The target was a cystatin domain-containing protein from Bilateria.

Target sequence: MMCGGAKPAEPADKETQDLVDLMKPHYEGKSGENCAEFTAISVSKQVVAGMNFFVKVHTGNEKYVHLRIYRPLPNQGDPSLHSFQQNKNKEDPIGFFD

Starting binder: GLSKKELRRVGKRMAKNSPGKTDDQVYQEYYNVAEENGLSEKEAMEFVAEFVPVLKKERARQAQ

Folding the sequences together gives this model.
């Protein structure tokens, strides 16, 4: 059940992987991390004026990060990396975070 | 599902019935209604985009 927030997590699809690929240089620049892999595993989506994507990303060697990506409404700008959480585990739930 | 014309009527009614809901809650409802009526994700987001200004105008009107 969605209740005022992000939808339940689902397996990442091509759309999500494409967004994650776009965010990789931004994530690496902000975090200082150099990721051997950057594979979207699962995603929780939230409609706002646009779409928020909360994505579990495998960065290699059983290490995970969670990304928050904002995609504006059509024709209103490019996706951006809002924030991220490092040092996540494979089984940590993905959903809304600031 | 509903015709495009019927969806637009629903969208206008949803704006009028928005007191007590945040903008994001109403945007999510717009998206859900569009999806439930067979619109693709892209079309559903376009529907949301169409009604963002409609909601803002209606909230301003109701605040007077």
């Amino acid at each position: 059940m969605m209740c005022g927030g992000a939808k339940p997590a689902e397996p990442a699809d091509k759309e999500t992987q494409d967004l994650v690929d776009l965010m990789k240089p931004h994530y690496e620049g902000k975090s200082g991390e150099n990721c051997a892999e950057f594979t979207a595993i699962s995603v929780s989506k939230q409609v706002v004026a646009g779409m928020n994507f909360f994505v579990k990303v495998h960065t290699g060697n059983e290490k995970y990060v969670h990304l928050r990506i904002y995609r504006p409404l059509p024709n209103q700008g490019d996706p951006s990396l809002h924030s991220f959480q490092q040092n996540k585990n494979k089984e940590d739930p993905i959903g809304f975070f600031d | 599902g509903l015709s495009k014309k019927e969806l637009r009527r629903v969208g206008k009614r949803m704006a009028k019935n928005s007191p007590g809901k945040t903008d994001d809650q109403v945007y999510q409802e717009y998206y859900n209604v569009a999806e439930e009526n067979g619109l693709s994700e892209k079309e559903a987001m376009e529907f949301v985009a169409e009604f963002v200004p409609v909601l803002k105008k209606e909230r301003a009107r109701q605040a007077q």

Nothing here was measured: the structures and the effects on binding all came from computational prediction.

The first variant had alanine in place of Asn32, in the binder's second helix, and its complex was predicted to be tighter than the starting design's. Neither residue made steady contact with the target, so the benefit may have come from alanine's preference for helices. This variant became the template, the best design so far and the base for further substitutions.

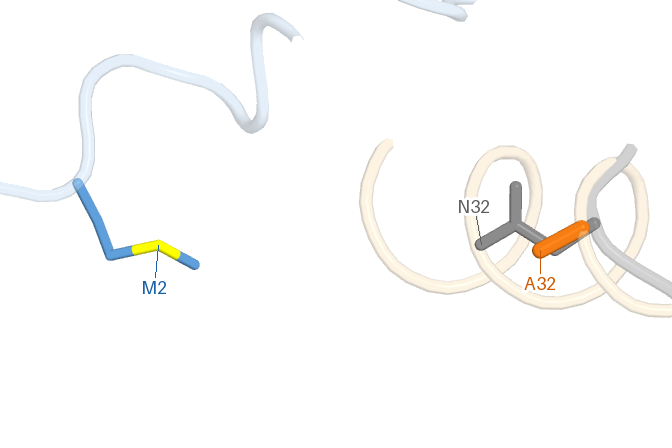
Alanine (orange) in place of Asn32 (gray), with the target's Met2 (blue). Here and below, any dashes link polar atoms that lie close in one sampled model; some don't hold up in repeat predictions, and the text doesn't count them.

Versus the template, asparagine in place of Asp24, in the same helix, was predicted to bind better. Both side chains rested against the target's Val48, a hydrophobic loop residue that may be more comfortable beside a neutral amide than a charge. The template took on Asn24.

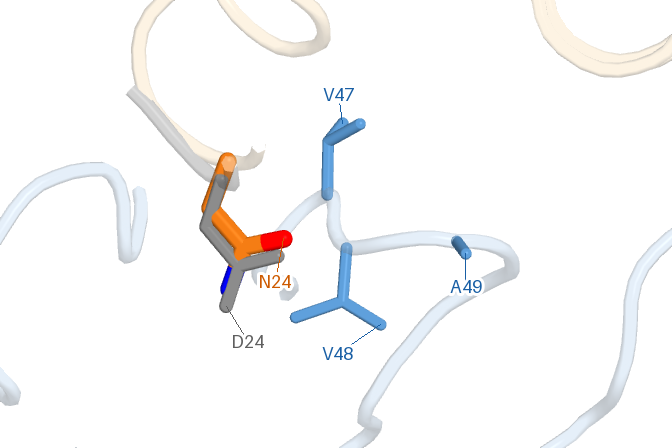
Asparagine in place of Asp24, near the target's Val47, Val48 and Ala49.

The variant with valine in place of Pro53, in the third helix, engaged the target about as strongly as the template in the prediction. Neither residue had a lasting contact with the target, and proline stayed.

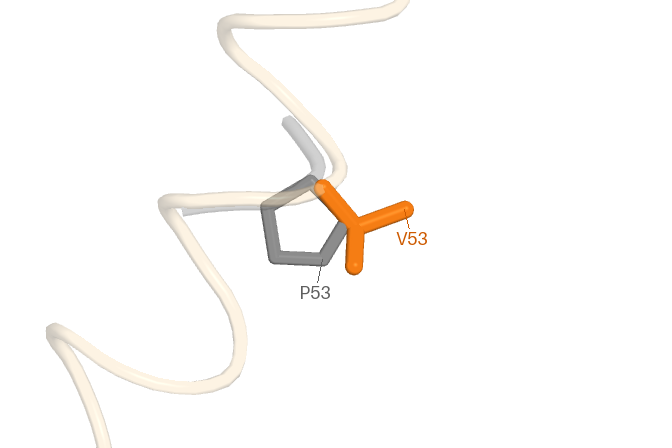
Valine in place of Pro53, with no target residue close enough to show.

With tryptophan in place of Asn24, the complex was likely far looser than the template's. Asparagine had sat against the target's Val48, but this variant could not be placed with confidence. The large indole may have been hard to accommodate beside the loop.

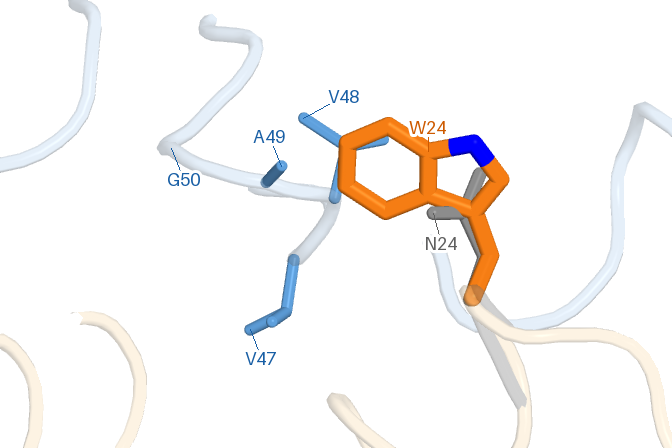
Tryptophan in place of Asn24, laid onto the template's pose beside target residues Val47 to Gly50.

Compared with the template, valine in place of the binder's Ala49 was expected to bind much worse. This third-helix alanine had touched the target's Leu73, whereas the variant had no reliable binding position. Valine branches at its beta carbon, next to the backbone, which may have strained the helix or crowded the contact.

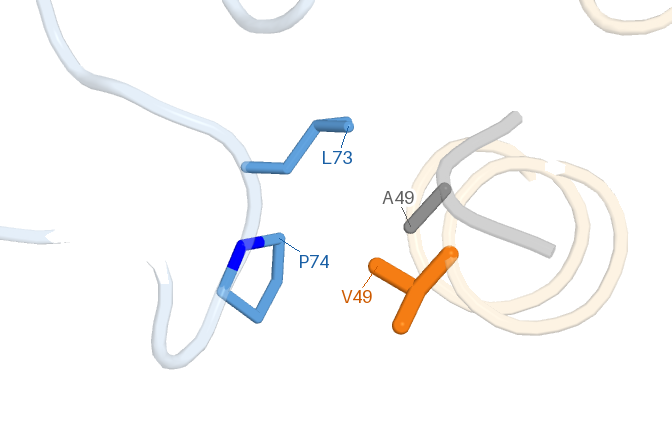
Valine in place of the binder's Ala49, near the target's Leu73 and Pro74.

A variant carrying leucine in place of Tyr31, in the second helix, held the target far less strongly than the template in the model. Tyrosine had spanned the target's Val47 and Met51, while leucine reached only Val47. The binder also lost Gln28's hydrogen bond to the target's Val47 backbone and Glu35's salt bridge to the target's Lys7. Its Glu46 and Val48 picked up the target's Pro74 and Leu73, respectively, suggesting that it shifted without the ring's support.

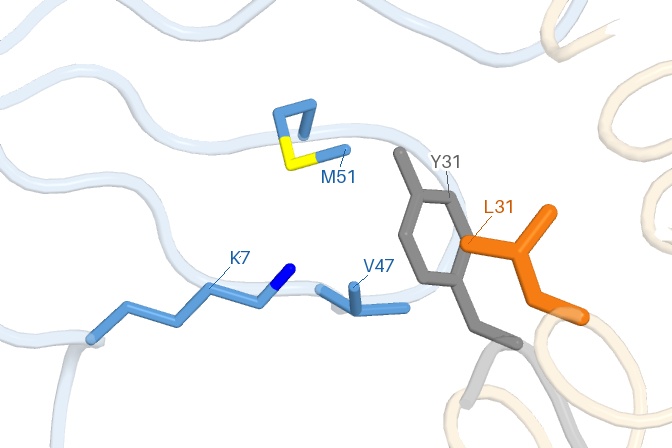
Leucine in place of Tyr31, with the target's Lys7, Val47 and Met51.

The complex with phenylalanine in place of Asn24 was predicted to be much looser than the template's. The ring still met the target's Val48 but gained no new partner. As with tryptophan, aromatic bulk seemed a poor exchange for a small polar group.

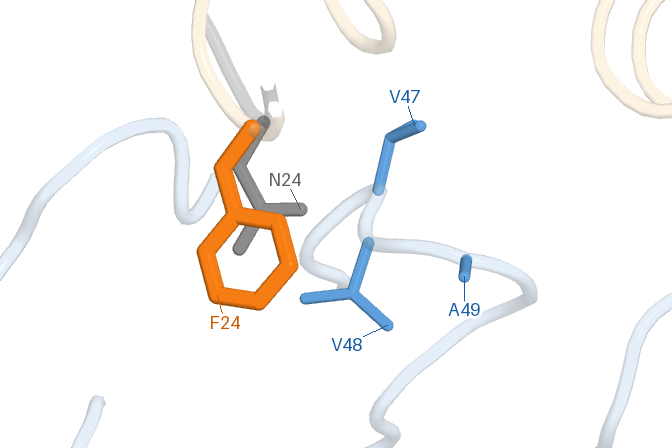
Phenylalanine in place of Asn24, beside the target's Val47, Val48 and Ala49.

Against the template, tryptophan in place of Tyr27, also in the second helix, was computed to bind far worse. Tyrosine had leaned on the target's Ala49, and tryptophan touched the target's Val48 as well. The binder's Glu46 and Val48 again picked up the target's Pro74 and Leu73. These added contacts did not explain the loss, though the larger ring may have nudged the binder into a poorer fit.

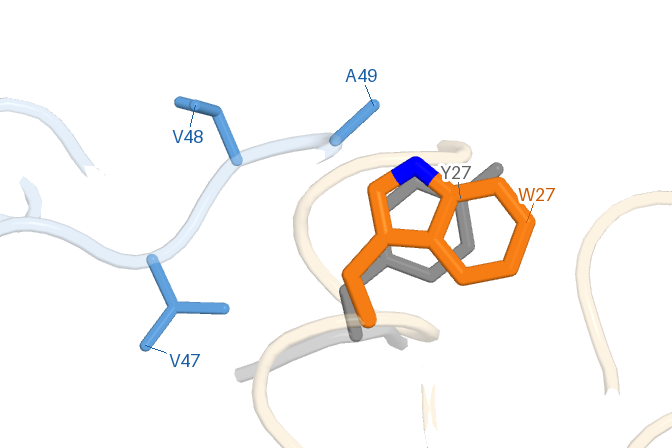
Tryptophan in place of Tyr27, near the target's Val47, Val48 and Ala49.

The variant with isoleucine in place of the binder's Val48, in the third helix, was predicted to engage the target more strongly than the template did. Valine had only grazed the target's Val48 and Leu73; isoleucine, a carbon longer, settled against Leu73, plausibly filling a hydrophobic gap. The binder's Glu41 gained contact with the target's Met51 and a salt bridge to Arg71, while the binder's Met45 traded Met51 for Val47 on the target. Ile48 joined Ala32 and Asn24 in the template.

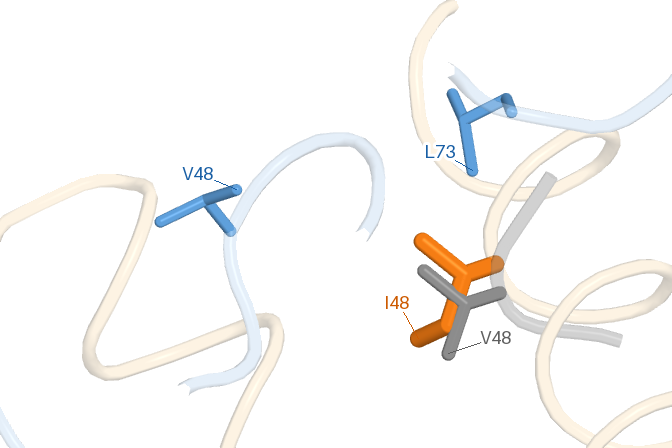
Isoleucine in place of the binder's Val48, with the target's Val48 and Leu73.

With tyrosine in place of Asn24, the modelled complex was looser than the new template's. Tyrosine kept the contact with the target's Val48 and reached its Met1, and the binder's Met45 gained the target's Leu73. However, the binder's Gln28 lost a hydrogen bond to the target's Gly4 backbone. Once more, a ring appeared to suit this spot less well than the small amide.

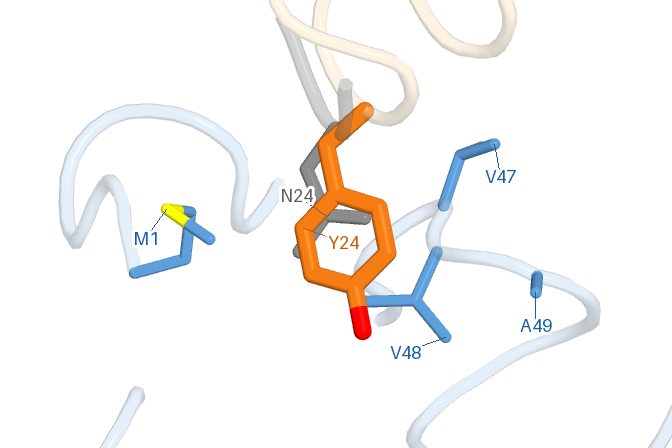
Tyrosine in place of Asn24, with the target's Met1, Val47, Val48 and Ala49.

Versus the template, leucine in place of the binder's Ala49 was expected to bind about equally well. Leucine extended the contact from the target's Leu73 to Pro74 and Gln76, and the binder's Met45 also met Leu73. Size alone was therefore unlikely to have been valine's problem, as leucine is larger but branches farther from the backbone. With no clear gain, alanine was kept.

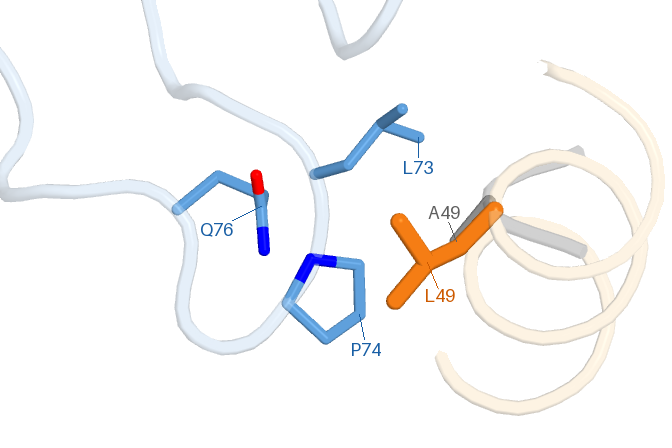
Leucine in place of the binder's Ala49, beside the target's Leu73, Pro74 and Gln76.

The variant bearing proline in place of Glu41, in the third helix, gripped the target far more weakly than the template in the prediction. Despite lying near the target's similarly charged Glu15, glutamate had formed salt bridges with Lys45 and Arg71 and touched Met51. Proline kept none of this, which probably accounted for much of the loss. The binder's Gln28 also lost its bond to the target's Gly4, although its Met45 gained the target's Leu73.

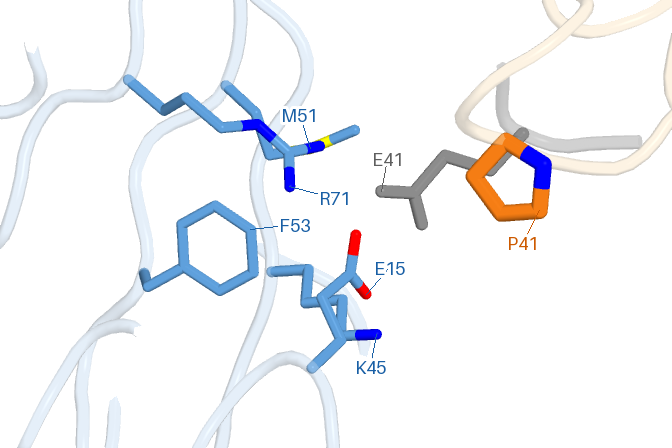
Proline in place of Glu41, facing the target's Glu15, Lys45, Met51, Phe53 and Arg71.

The complex with phenylalanine in place of Glu41 was likely much looser than the template's. The ring lay against the target's Met51, Phe53 and Arg71 but could form no salt bridges. The binder's Gln28 and Met45 also let go of the target's Gly4 and Val47, respectively. Together with proline, this suggested that the site needed a negative charge more than extra nonpolar surface.

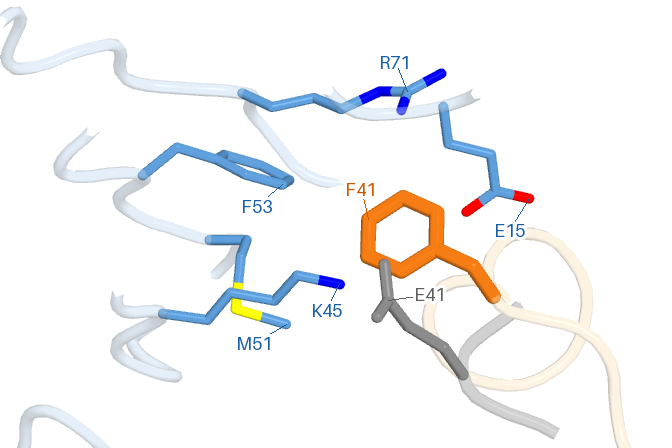
Phenylalanine in place of Glu41, among the target's Glu15, Lys45, Met51, Phe53 and Arg71.

Relative to the template, methionine in place of Tyr27 was predicted to bind far worse. Both touched the target's Val48 and Ala49 in this background, so the contacts offered no explanation. Given the tryptophan result, tyrosine's particular shape or its hydroxyl may have mattered.

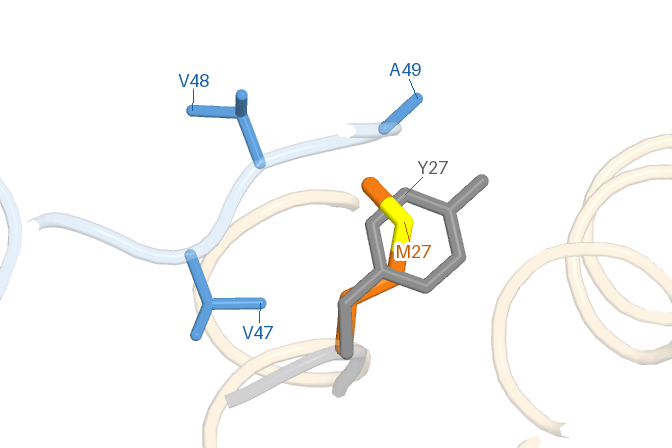
Methionine in place of Tyr27, near the target's Val47, Val48 and Ala49.

The variant with histidine in place of Met45, in the third helix, was computed to engage the target much less strongly than the template did, and its placement was uncertain. Methionine had nestled against the target's Val47, Gly50 and Pro74. A stiff, polar ring probably could not follow that nonpolar surface as a flexible chain did.

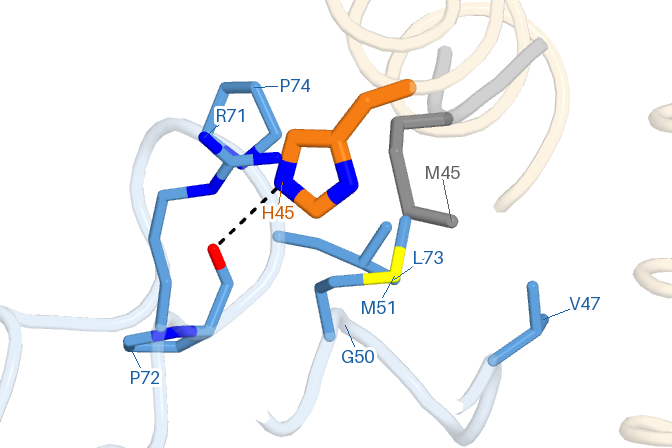
Histidine in place of Met45, with target residues including Val47, Gly50, Met51, Leu73 and Pro74.

With threonine in place of the binder's Ala49, the predicted complex was looser than the template's. Alanine had sat against the target's Leu73, whereas threonine only brushed Leu73, Pro74 and Gln76. Threonine is beta-branched like valine, strengthening the inference that this shape fitted poorly here.

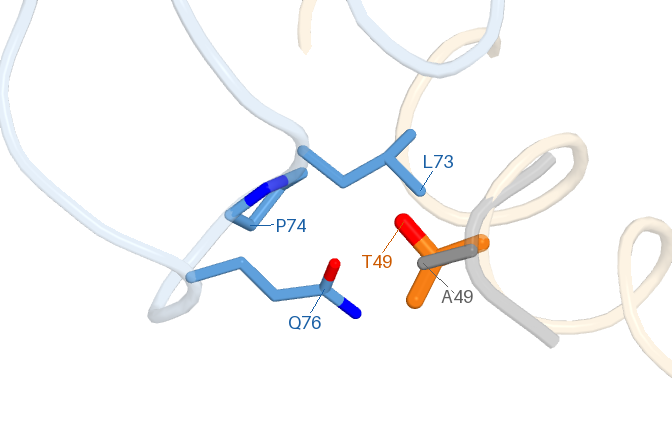
Threonine in place of the binder's Ala49, near the target's Leu73, Pro74 and Gln76.

Versus the template, histidine in place of Ile48 was expected to bind far worse. Histidine retained isoleucine's contact with the target's Leu73, added Val47 and hydrogen-bonded to the backbone of the target's Val48 and Gly50. The binder's Val52 also reached the target's Ala49 and Leu73. But the binder's Gln28 lost its bonds to the target's Gly4 and Val47, and its Glu41 slipped off the target's Met51. The new hydrogen bonds seemed to come at the expense of the established fit.

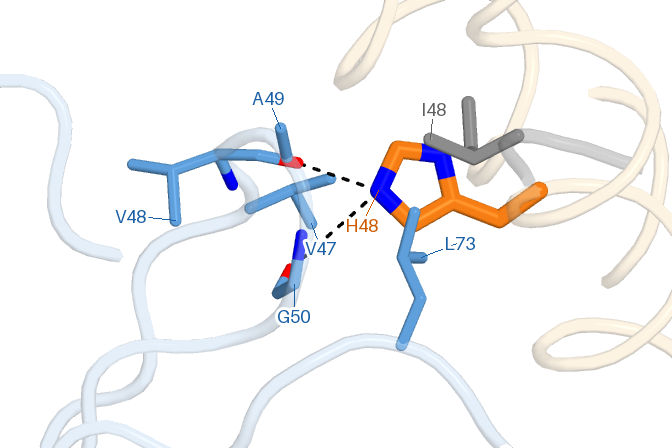
Histidine in place of Ile48, with the target's Val47, Val48, Ala49, Gly50 and Leu73.

The best design overall carried asparagine in place of Asp24, alanine in place of Asn32 and isoleucine in place of Val48. It was predicted to bind far better than the starting design, with a confidently modelled interface.

Final binder: GLSKKELRRVGKRMAKNSPGKTDNQVYQEYYAVAEENGLSEKEAMEFIAEFVPVLKKERARQAQ

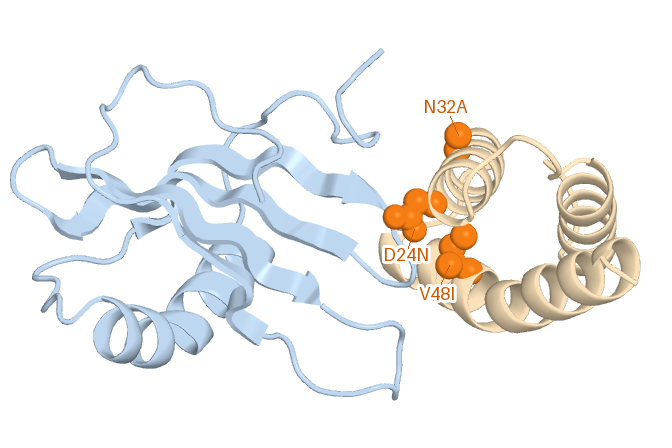
The final complex, with the target in pale blue, the binder in pale orange and the changed side chains as orange spheres.

For this target, the predictions favored a binder that fitted closely around the largely nonpolar stretch from Val47 to Met51 and the loop bearing Leu73 and Pro74. On the binder's second helix, that meant a small, neutral amide at position 24, tyrosines at 27 and 31, and helix-friendly alanine at 32. The binder's Gln28 bonded to the target's Gly4 and Val47 backbones and its Glu35 paired with the target's Lys7, though neither was itself varied. On the third helix, the predictions favored glutamate at 41 facing the target's Lys45 and Arg71, flexible methionine at 45, isoleucine at 48 against the target's Leu73, and alanine or leucine at 49.

They disfavored aromatic rings at binder position 24, replacing either interface tyrosine, removing the charge at 41, histidine at 45 or 48, and beta-branching at 49. Extra contacts alone were a poor guide, especially when they cost Gln28 its hydrogen bonds.